# A nanobody interface on a DUF1971 protein from Endozoicomonas

A phenylalanine stands out on the strands of the target, a DUF1971 domain-containing protein from Endozoicomonas, offering an aromatic ring amid largely polar neighbors. The binder was a 117-residue nanobody, and both chains are numbered sequentially rather than by an antibody scheme.

Target sequence, possibly one domain of the protein: MNTLPEHVSAYKKTKLFTSECCPAAFIKEHSTAEGVWGVLHITKGGLVFCDDETGEDTSLTEGEQAVIAPAMRHHLKLEGYAEFFVEFYR

Starting nanobody: EVQLVESGGGLVQPGGSLRLSCVGSGRGFDRYAVGWYRQAPGQEPEFLARILVSGIEIYADSVKGRFTISRDLAKSTVYLQMDYLKPEDTAVYYCNAVSLVRGVKAWGQGTQVTVSS

The predicted pose of the binder on its target:
């Protein structure tokens, strides 16, 4: 599981998304902008965070999070109801 | 590594209030996102609330409007204010601290909350 470097700070967050109302980009394989880290926060239900670099999948439930490294290719599997947001760091 | 101690639990009547404290020891407590969970006997642990390093507060729907998370970094303490308590809130309450920089979690030992007349 990726960790944040010590020197980055949060500067932006997304609105709360649900598994029924989220950008298709979260479902498709994608990556963050150069130099930008993300932290996915699960606020309700659960989803699967899929690391497209390694092929490893991680189930995340309410109160859990995952770090998204810059340029890390990833996607989400939304197999049930979930609510989540992303906090961006640089 | 941070160590956490919860306190403030006890017996309270329905409709009452309690404030739980989670005191962190160790360097860098301000770099941890701190949250609260509870577990009643025979049930899965339930997420309640978390305050992120950025100061963003996350609440589970089951407690939104009744519970408030806050922090006092000078005292290395995170609080959970619990209002309008119900018998269903009876559980052991645990605080948890997450460092995304170090990739570690820490848990406290828990504090019992009992809501009964």
């Amino acid at each position: 599981m990726n960790t944040l470097p010590e020197h980055v700070s949060a500067y932006k967050k997304t609105k709360l998304f649900t598994s029924e109302c989220c950008p298709a980009a979260f479902i498709k394989e994608h990556s963050t902008a150069e130099g930008v880290w993300g932290v996915l926060h699960i606020t309700k239900g659960g989803l699967v965070f899929c690391d497209d670099e390694t092929g490893e999948d991680t189930s995340l439930t309410e109160g859990e999070q995952a770090v998204i490294a810059p340029a890390m290719r990833h996607h989400l599997k939304l197999e049930g109801y979930a609510e989540f947001f992303v906090e961006f760091y640089r | 590594e941070v160590q956490l101690v919860e306190s403030g639990g006890g017996l309270v009547q329905p409709g009452g209030s309690l404030r739980l404290s989670c005191v962190g020891s160790g360097r860098g407590f301000d770099r941890y996102a701190v949250g609260w969970y509870r577990q009643a006997p025979g049930q899965e642990p339930e997420f309640l609330a978390r305050i992120l390093v950025s100061g963003i507060e996350i609440y589970a729907d089951s407690v939104k409007g009744r519970f408030t998370i806050s922090r006092d970094l000078a005292k290395s303490t995170v609080y959970l204010q619990m209002d309008y308590l119900k018998p269903e809130d009876t559980a052991v309450y645990y605080c948890n601290a997450v460092s995304l920089v170090r990739g570690v979690k820490a848990w406290g030992q828990g504090t019992q909350v009992t809501v009964s007349s």

All structures were predicted, and every statement about binding rests on calculations from those models, not on experiment.

The phenylalanine, F85, lay with H41 and T43 beneath the nanobody's CDR2, while CDR3 reached toward the target's N-terminal loop around L4. Each trial was compared with its parent, the best design up to that point.

## The strand face and the N-terminal loop

Trial 1 combined R31S in CDR1 with S54K in CDR2, and the calculation strongly disfavored the pair. In the parent, R31 only grazed the target's E6, whereas S54 formed a hydrogen bond with the target's E87. The variant could not be placed reliably. Lysine complements glutamate in charge but may be too long for a spot that suits a small hydroxyl, although the two mutations were not separated.

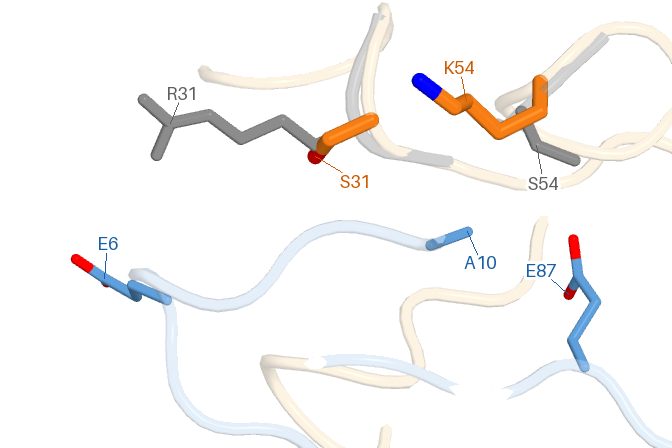
S54K and R31S near target E6, A10 and E87, with old side chains gray, new ones orange and target residues blue. Each close-up shows one of several predicted models, with close polar atoms joined by dashes; the text goes by what most predictions agree on, which may be fewer bonds.

In trial 2, the CDR3 mutation V101N was predicted to weaken binding greatly. The valine had rested against L4 and E6 of the target's loop, and no dependable binding mode remained without it. Asparagine is of similar size, so the likely difficulty was a polar amide, costly to strip of water, where a nonpolar group had met leucine.

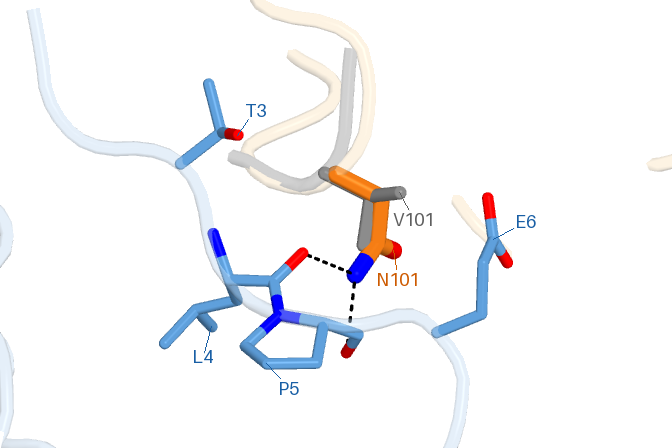
V101N beside target T3, L4, P5 and E6.

Trial 3 introduced I58H in CDR2, and predicted binding was sharply reduced. I58 had lain across the target's H41, T43 and F85. The variant's position was uncertain, but a flat, partly polar ring plausibly fits this surface less well than a branched aliphatic chain.

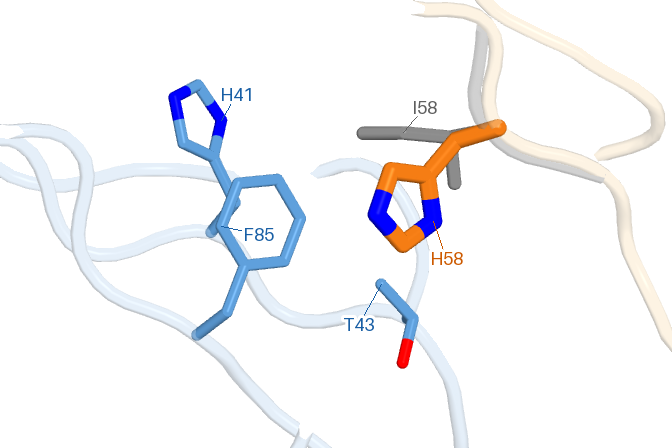
I58H laid onto the parent's pose, with target H41, T43 and F85.

## Aliphatic contacts of CDR2 and CDR3

The mutations of trial 4, I56V in CDR2 and V98F in CDR3, were predicted to destabilize the complex severely. I56 had leaned on the target's K13 and F85, while V98 only brushed Q65. No reliable arrangement emerged. Valine may have covered too little of F85, or the added ring may have crowded the edge of the interface.

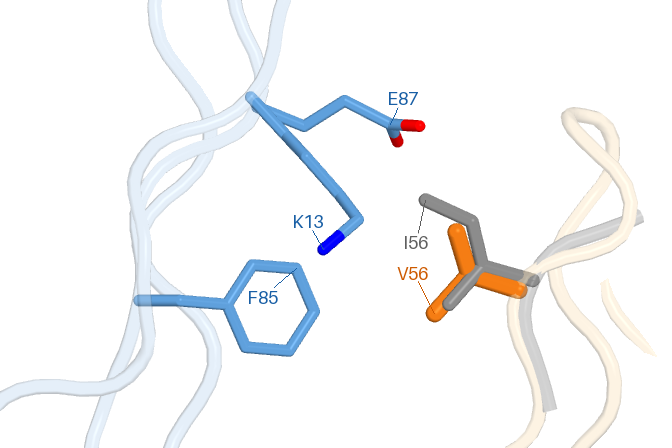
I56V with target K13, F85 and E87.

Trial 5 tested L100I in CDR3, which the calculation heavily disfavored. L100 sat among the target's L4, V39, Q65 and V67, and its backbone was hydrogen-bonded to that of L4. Although isoleucine is an isomer of leucine, the model could no longer position the nanobody with confidence. Moving the branch next to the backbone probably spoiled the fit, the main-chain pairing, or both.

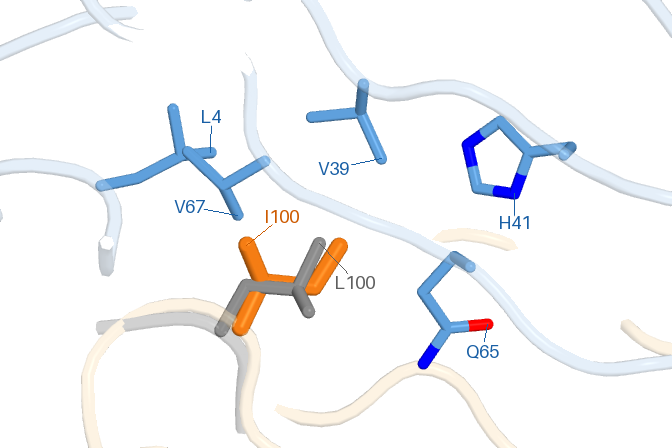
L100I among target L4, V39, H41, Q65 and V67.

With L52N in CDR2 and L100T in CDR3, trial 6 showed a large fall in predicted binding. L52 had covered the target's H41 and F85, so both mutations put polar groups where leucines had made contact, and the complex was left ill defined. Threonine also shares isoleucine's early branch, but either mutation could have been responsible.

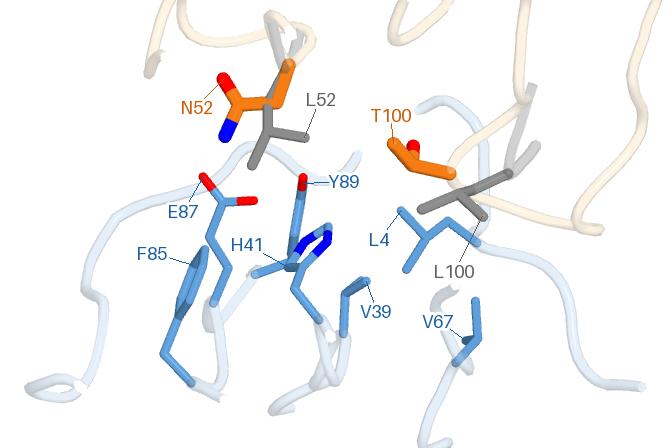
L100T and L52N laid onto the parent's pose, with target L4, V39, H41, V67, F85, E87 and Y89.

## CDR1 and the polar contacts of CDR2

Trial 7 made the CDR1 mutation D30E, which was predicted to strengthen binding, and this variant became the parent. Neither aspartate nor glutamate kept a steady contact with the target, so direct contacts do not explain the gain. The new model did differ slightly elsewhere: the nanobody's R31 formed a salt bridge with E6, I56 reached E87, L52 no longer lay against F85, and I58 drew away from H41.

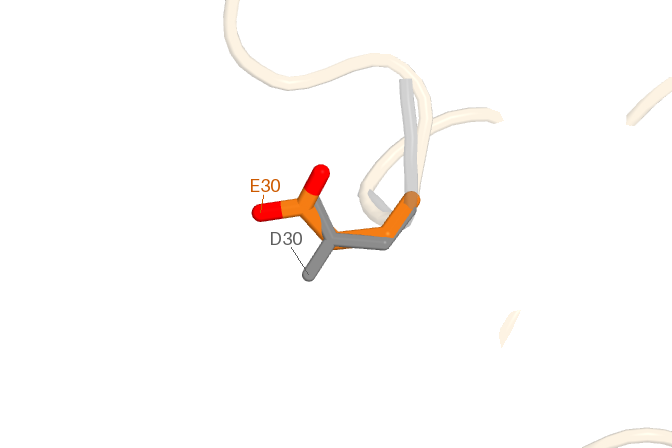
D30E, with no target residue close enough to be drawn.

Trial 8 paired R50S with S54K, both in CDR2, and predicted binding was greatly reduced. R50 had donated a hydrogen bond to the backbone of the target's G63, which a short serine is unlikely to reach, and the S54 hydroxyl that bonded to E87 was also removed. The variant found no trustworthy placement. S54K had now appeared in two disfavored pairs, which makes it suspect without isolating it.

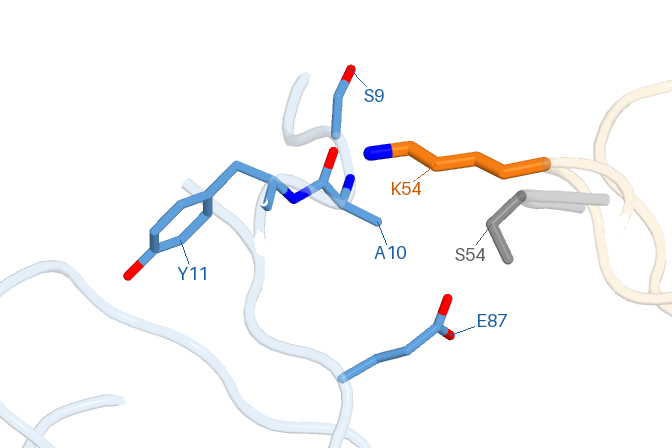
S54K laid onto the parent's pose, with target S9, A10, Y11 and E87.

## The nonpolar surfaces around L4 and F85

Trial 9 returned to L100I, now alongside E30, and the mutation was predicted to destabilize the complex markedly. The leucine's contacts with the target's L4, V39, Q65 and V67 again gave way to an uncertain model. The same result in two backgrounds suggests that this site selects for shape as well as hydrophobicity.

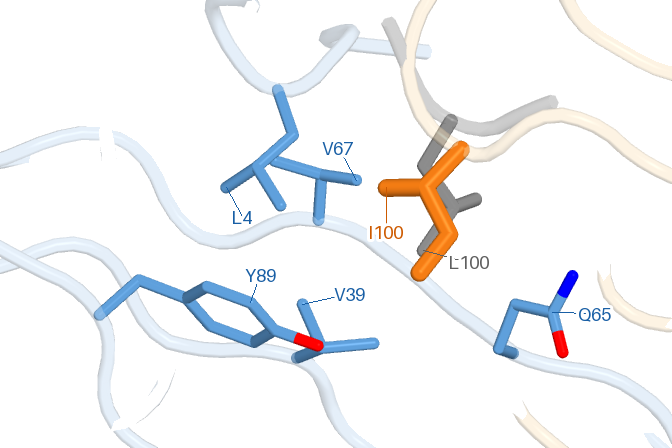
L100I with target L4, V39, Q65, V67 and Y89.

In trial 10, I58Y and V101I together were strongly disfavored by the calculation. Both enlarged a contact residue, I58 on the target's T43 and F85 and V101 on L4 and E6. The orientation of the variant was unresolved. Crowding is a reasonable inference, though the pair could not show where it arose.

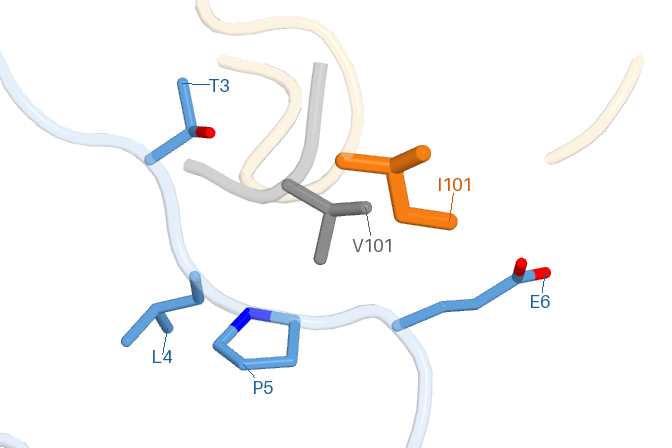
V101I laid onto the parent's pose, with target T3, L4, P5 and E6.

For trial 11, L52I was joined by R102G in CDR3, and predicted binding dropped steeply. L52 had rested on the target's H41, while R102 made only glancing contact with T3. No credible complex was obtained. The shifted branch may have fitted H41 poorly, or glycine may have loosened the loop carrying L100 and V101.

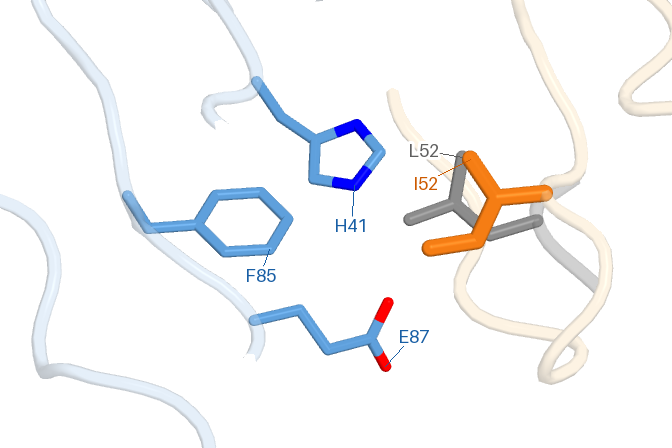
L52I near target H41, F85 and E87.

Trial 12 combined I56V with V98R and was predicted to weaken binding substantially. I56 had contacted the target's K13, F85 and E87, and V98 was still marginal to Q65. As in trial 4, shortening residue 56 while enlarging residue 98 left no reliable binding mode, so their contributions remained entangled.

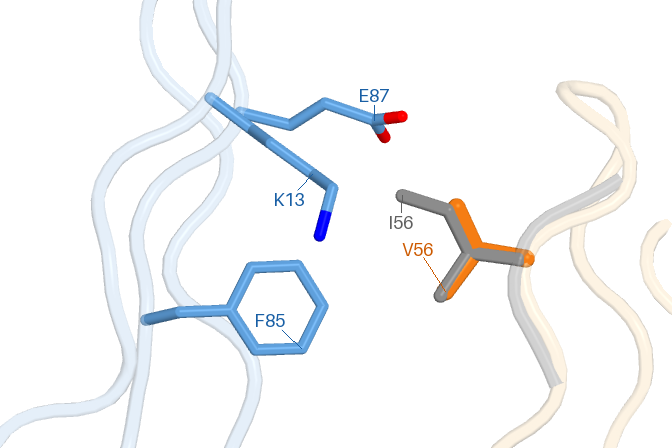
I56V beside target K13, F85 and E87.

Trial 13 examined I58Y alone, and the calculation disfavored it by a wide margin. The isoleucine's fit against the target's T43 and F85 was replaced by an unsettled model. Tyrosine was thus sufficient for a loss like that of trial 10, leaving the effect of V101I unknown. Together with I58H, this suggests that the surface accommodates a compact aliphatic chain better than a polar ring.

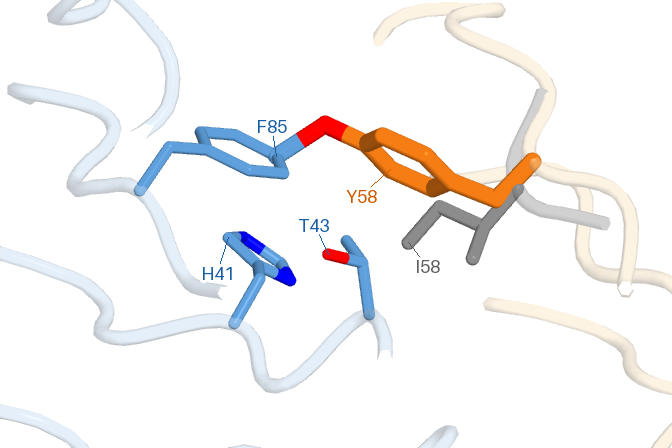
I58Y with target H41, T43 and F85.

## The E6 rim and the CDR2 face

Trial 14 introduced R31G in CDR1 and V104T in CDR3. Predicted binding was improved, and both mutations passed into the new parent. R31 had formed a salt bridge with the target's E6, whereas glycine made no steady contact, and neither did valine or threonine at 104. The contacts offer no explanation for the gain, and neither mutation can be credited alone. The salt bridge was nonetheless dispensable in this design, perhaps because exposed ion pairs compete with water.

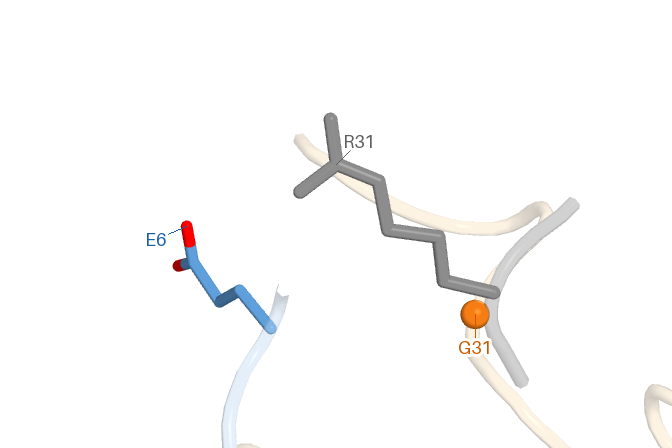
R31G near target E6.

In trial 15, the reversion G31R was made together with I56T, and the pair was predicted to destabilize the complex considerably. Arginine regained its salt bridge with the target's E6, and the nanobody's I58 recovered contact with H41. However, T56 only skimmed K13, F85 and E87, against which isoleucine had fitted closely. Since R31 was tolerated in earlier parents, the smaller, more polar threonine is the likelier main cause, though it was not tested alone.

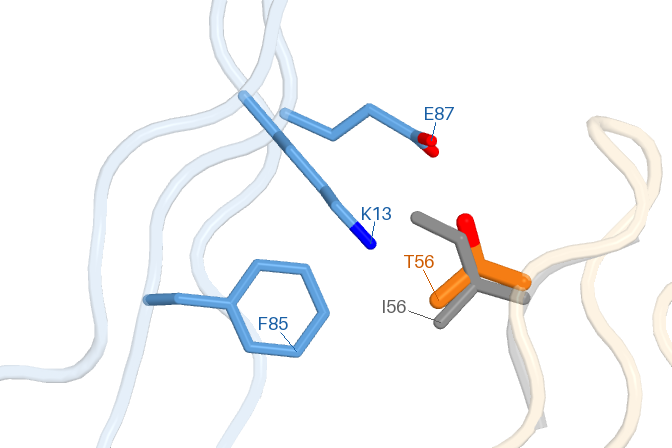
I56T with target K13, F85 and E87.

Trial 16 made L52F and S54V in CDR2, and predicted binding was much reduced. The mutations replaced the leucine on the target's H41 with a bulkier ring and removed the hydroxyl that bonded to E87. The model gave no dependable placement. Crowding at 52, or a nonpolar group beside the carboxylate, could each account for the loss.

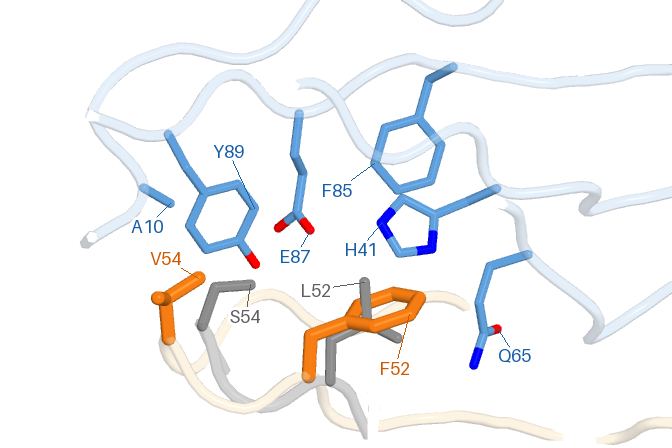
L52F and S54V with target A10, H41, Q65, F85, E87 and Y89.

## The interface as a whole

The best design came from trial 14 and carried D30E, R31G and V104T. Its predicted binding was far better than that of the starting nanobody, and its interface was modelled with confidence.

Final nanobody: EVQLVESGGGLVQPGGSLRLSCVGSGRGFEGYAVGWYRQAPGQEPEFLARILVSGIEIYADSVKGRFTISRDLAKSTVYLQMDYLKPEDTAVYYCNAVSLVRGTKAWGQGTQVTVSS

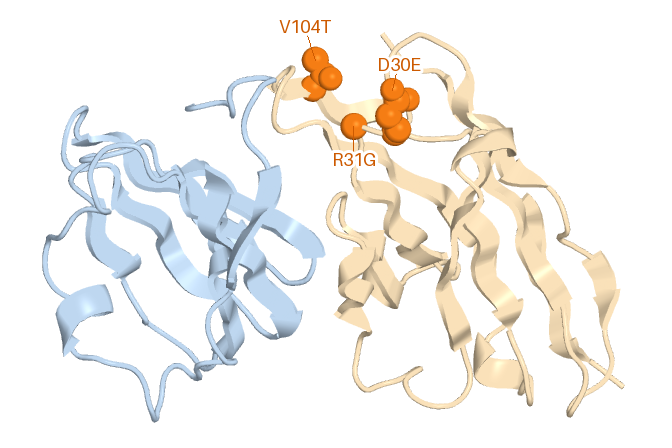
The final complex, with the target pale blue, the binder pale orange and side chains that differ from the start as orange spheres.

The predictions favor a binder that covers two patches with aliphatic side chains of particular shape. In CDR3, leucine at 100 fits among the target's L4, V39, Q65 and V67 while pairing with the L4 backbone, and valine at 101 meets L4 and E6. In CDR2, I56 and I58 cover F85 and its neighbors, with L52 on H41. Around these, the nanobody's S54 bonds to E87 and R50 to the G63 backbone. The framework contacts, F47 on E62 and G63 and the D61 salt bridge with K44, persisted but were never varied.

The clearest changes to avoid are isoleucine at 100, histidine or tyrosine at 58, and asparagine at 101, each disfavored on its own. Paired mutations also argue, less directly, against shortening I56 or replacing R50, L52 or S54. A salt bridge to E6 appears unnecessary. The predicted gains came at positions without steady target contact in the final model, so the calculations favor preserving the central contacts and varying the loop residues around them.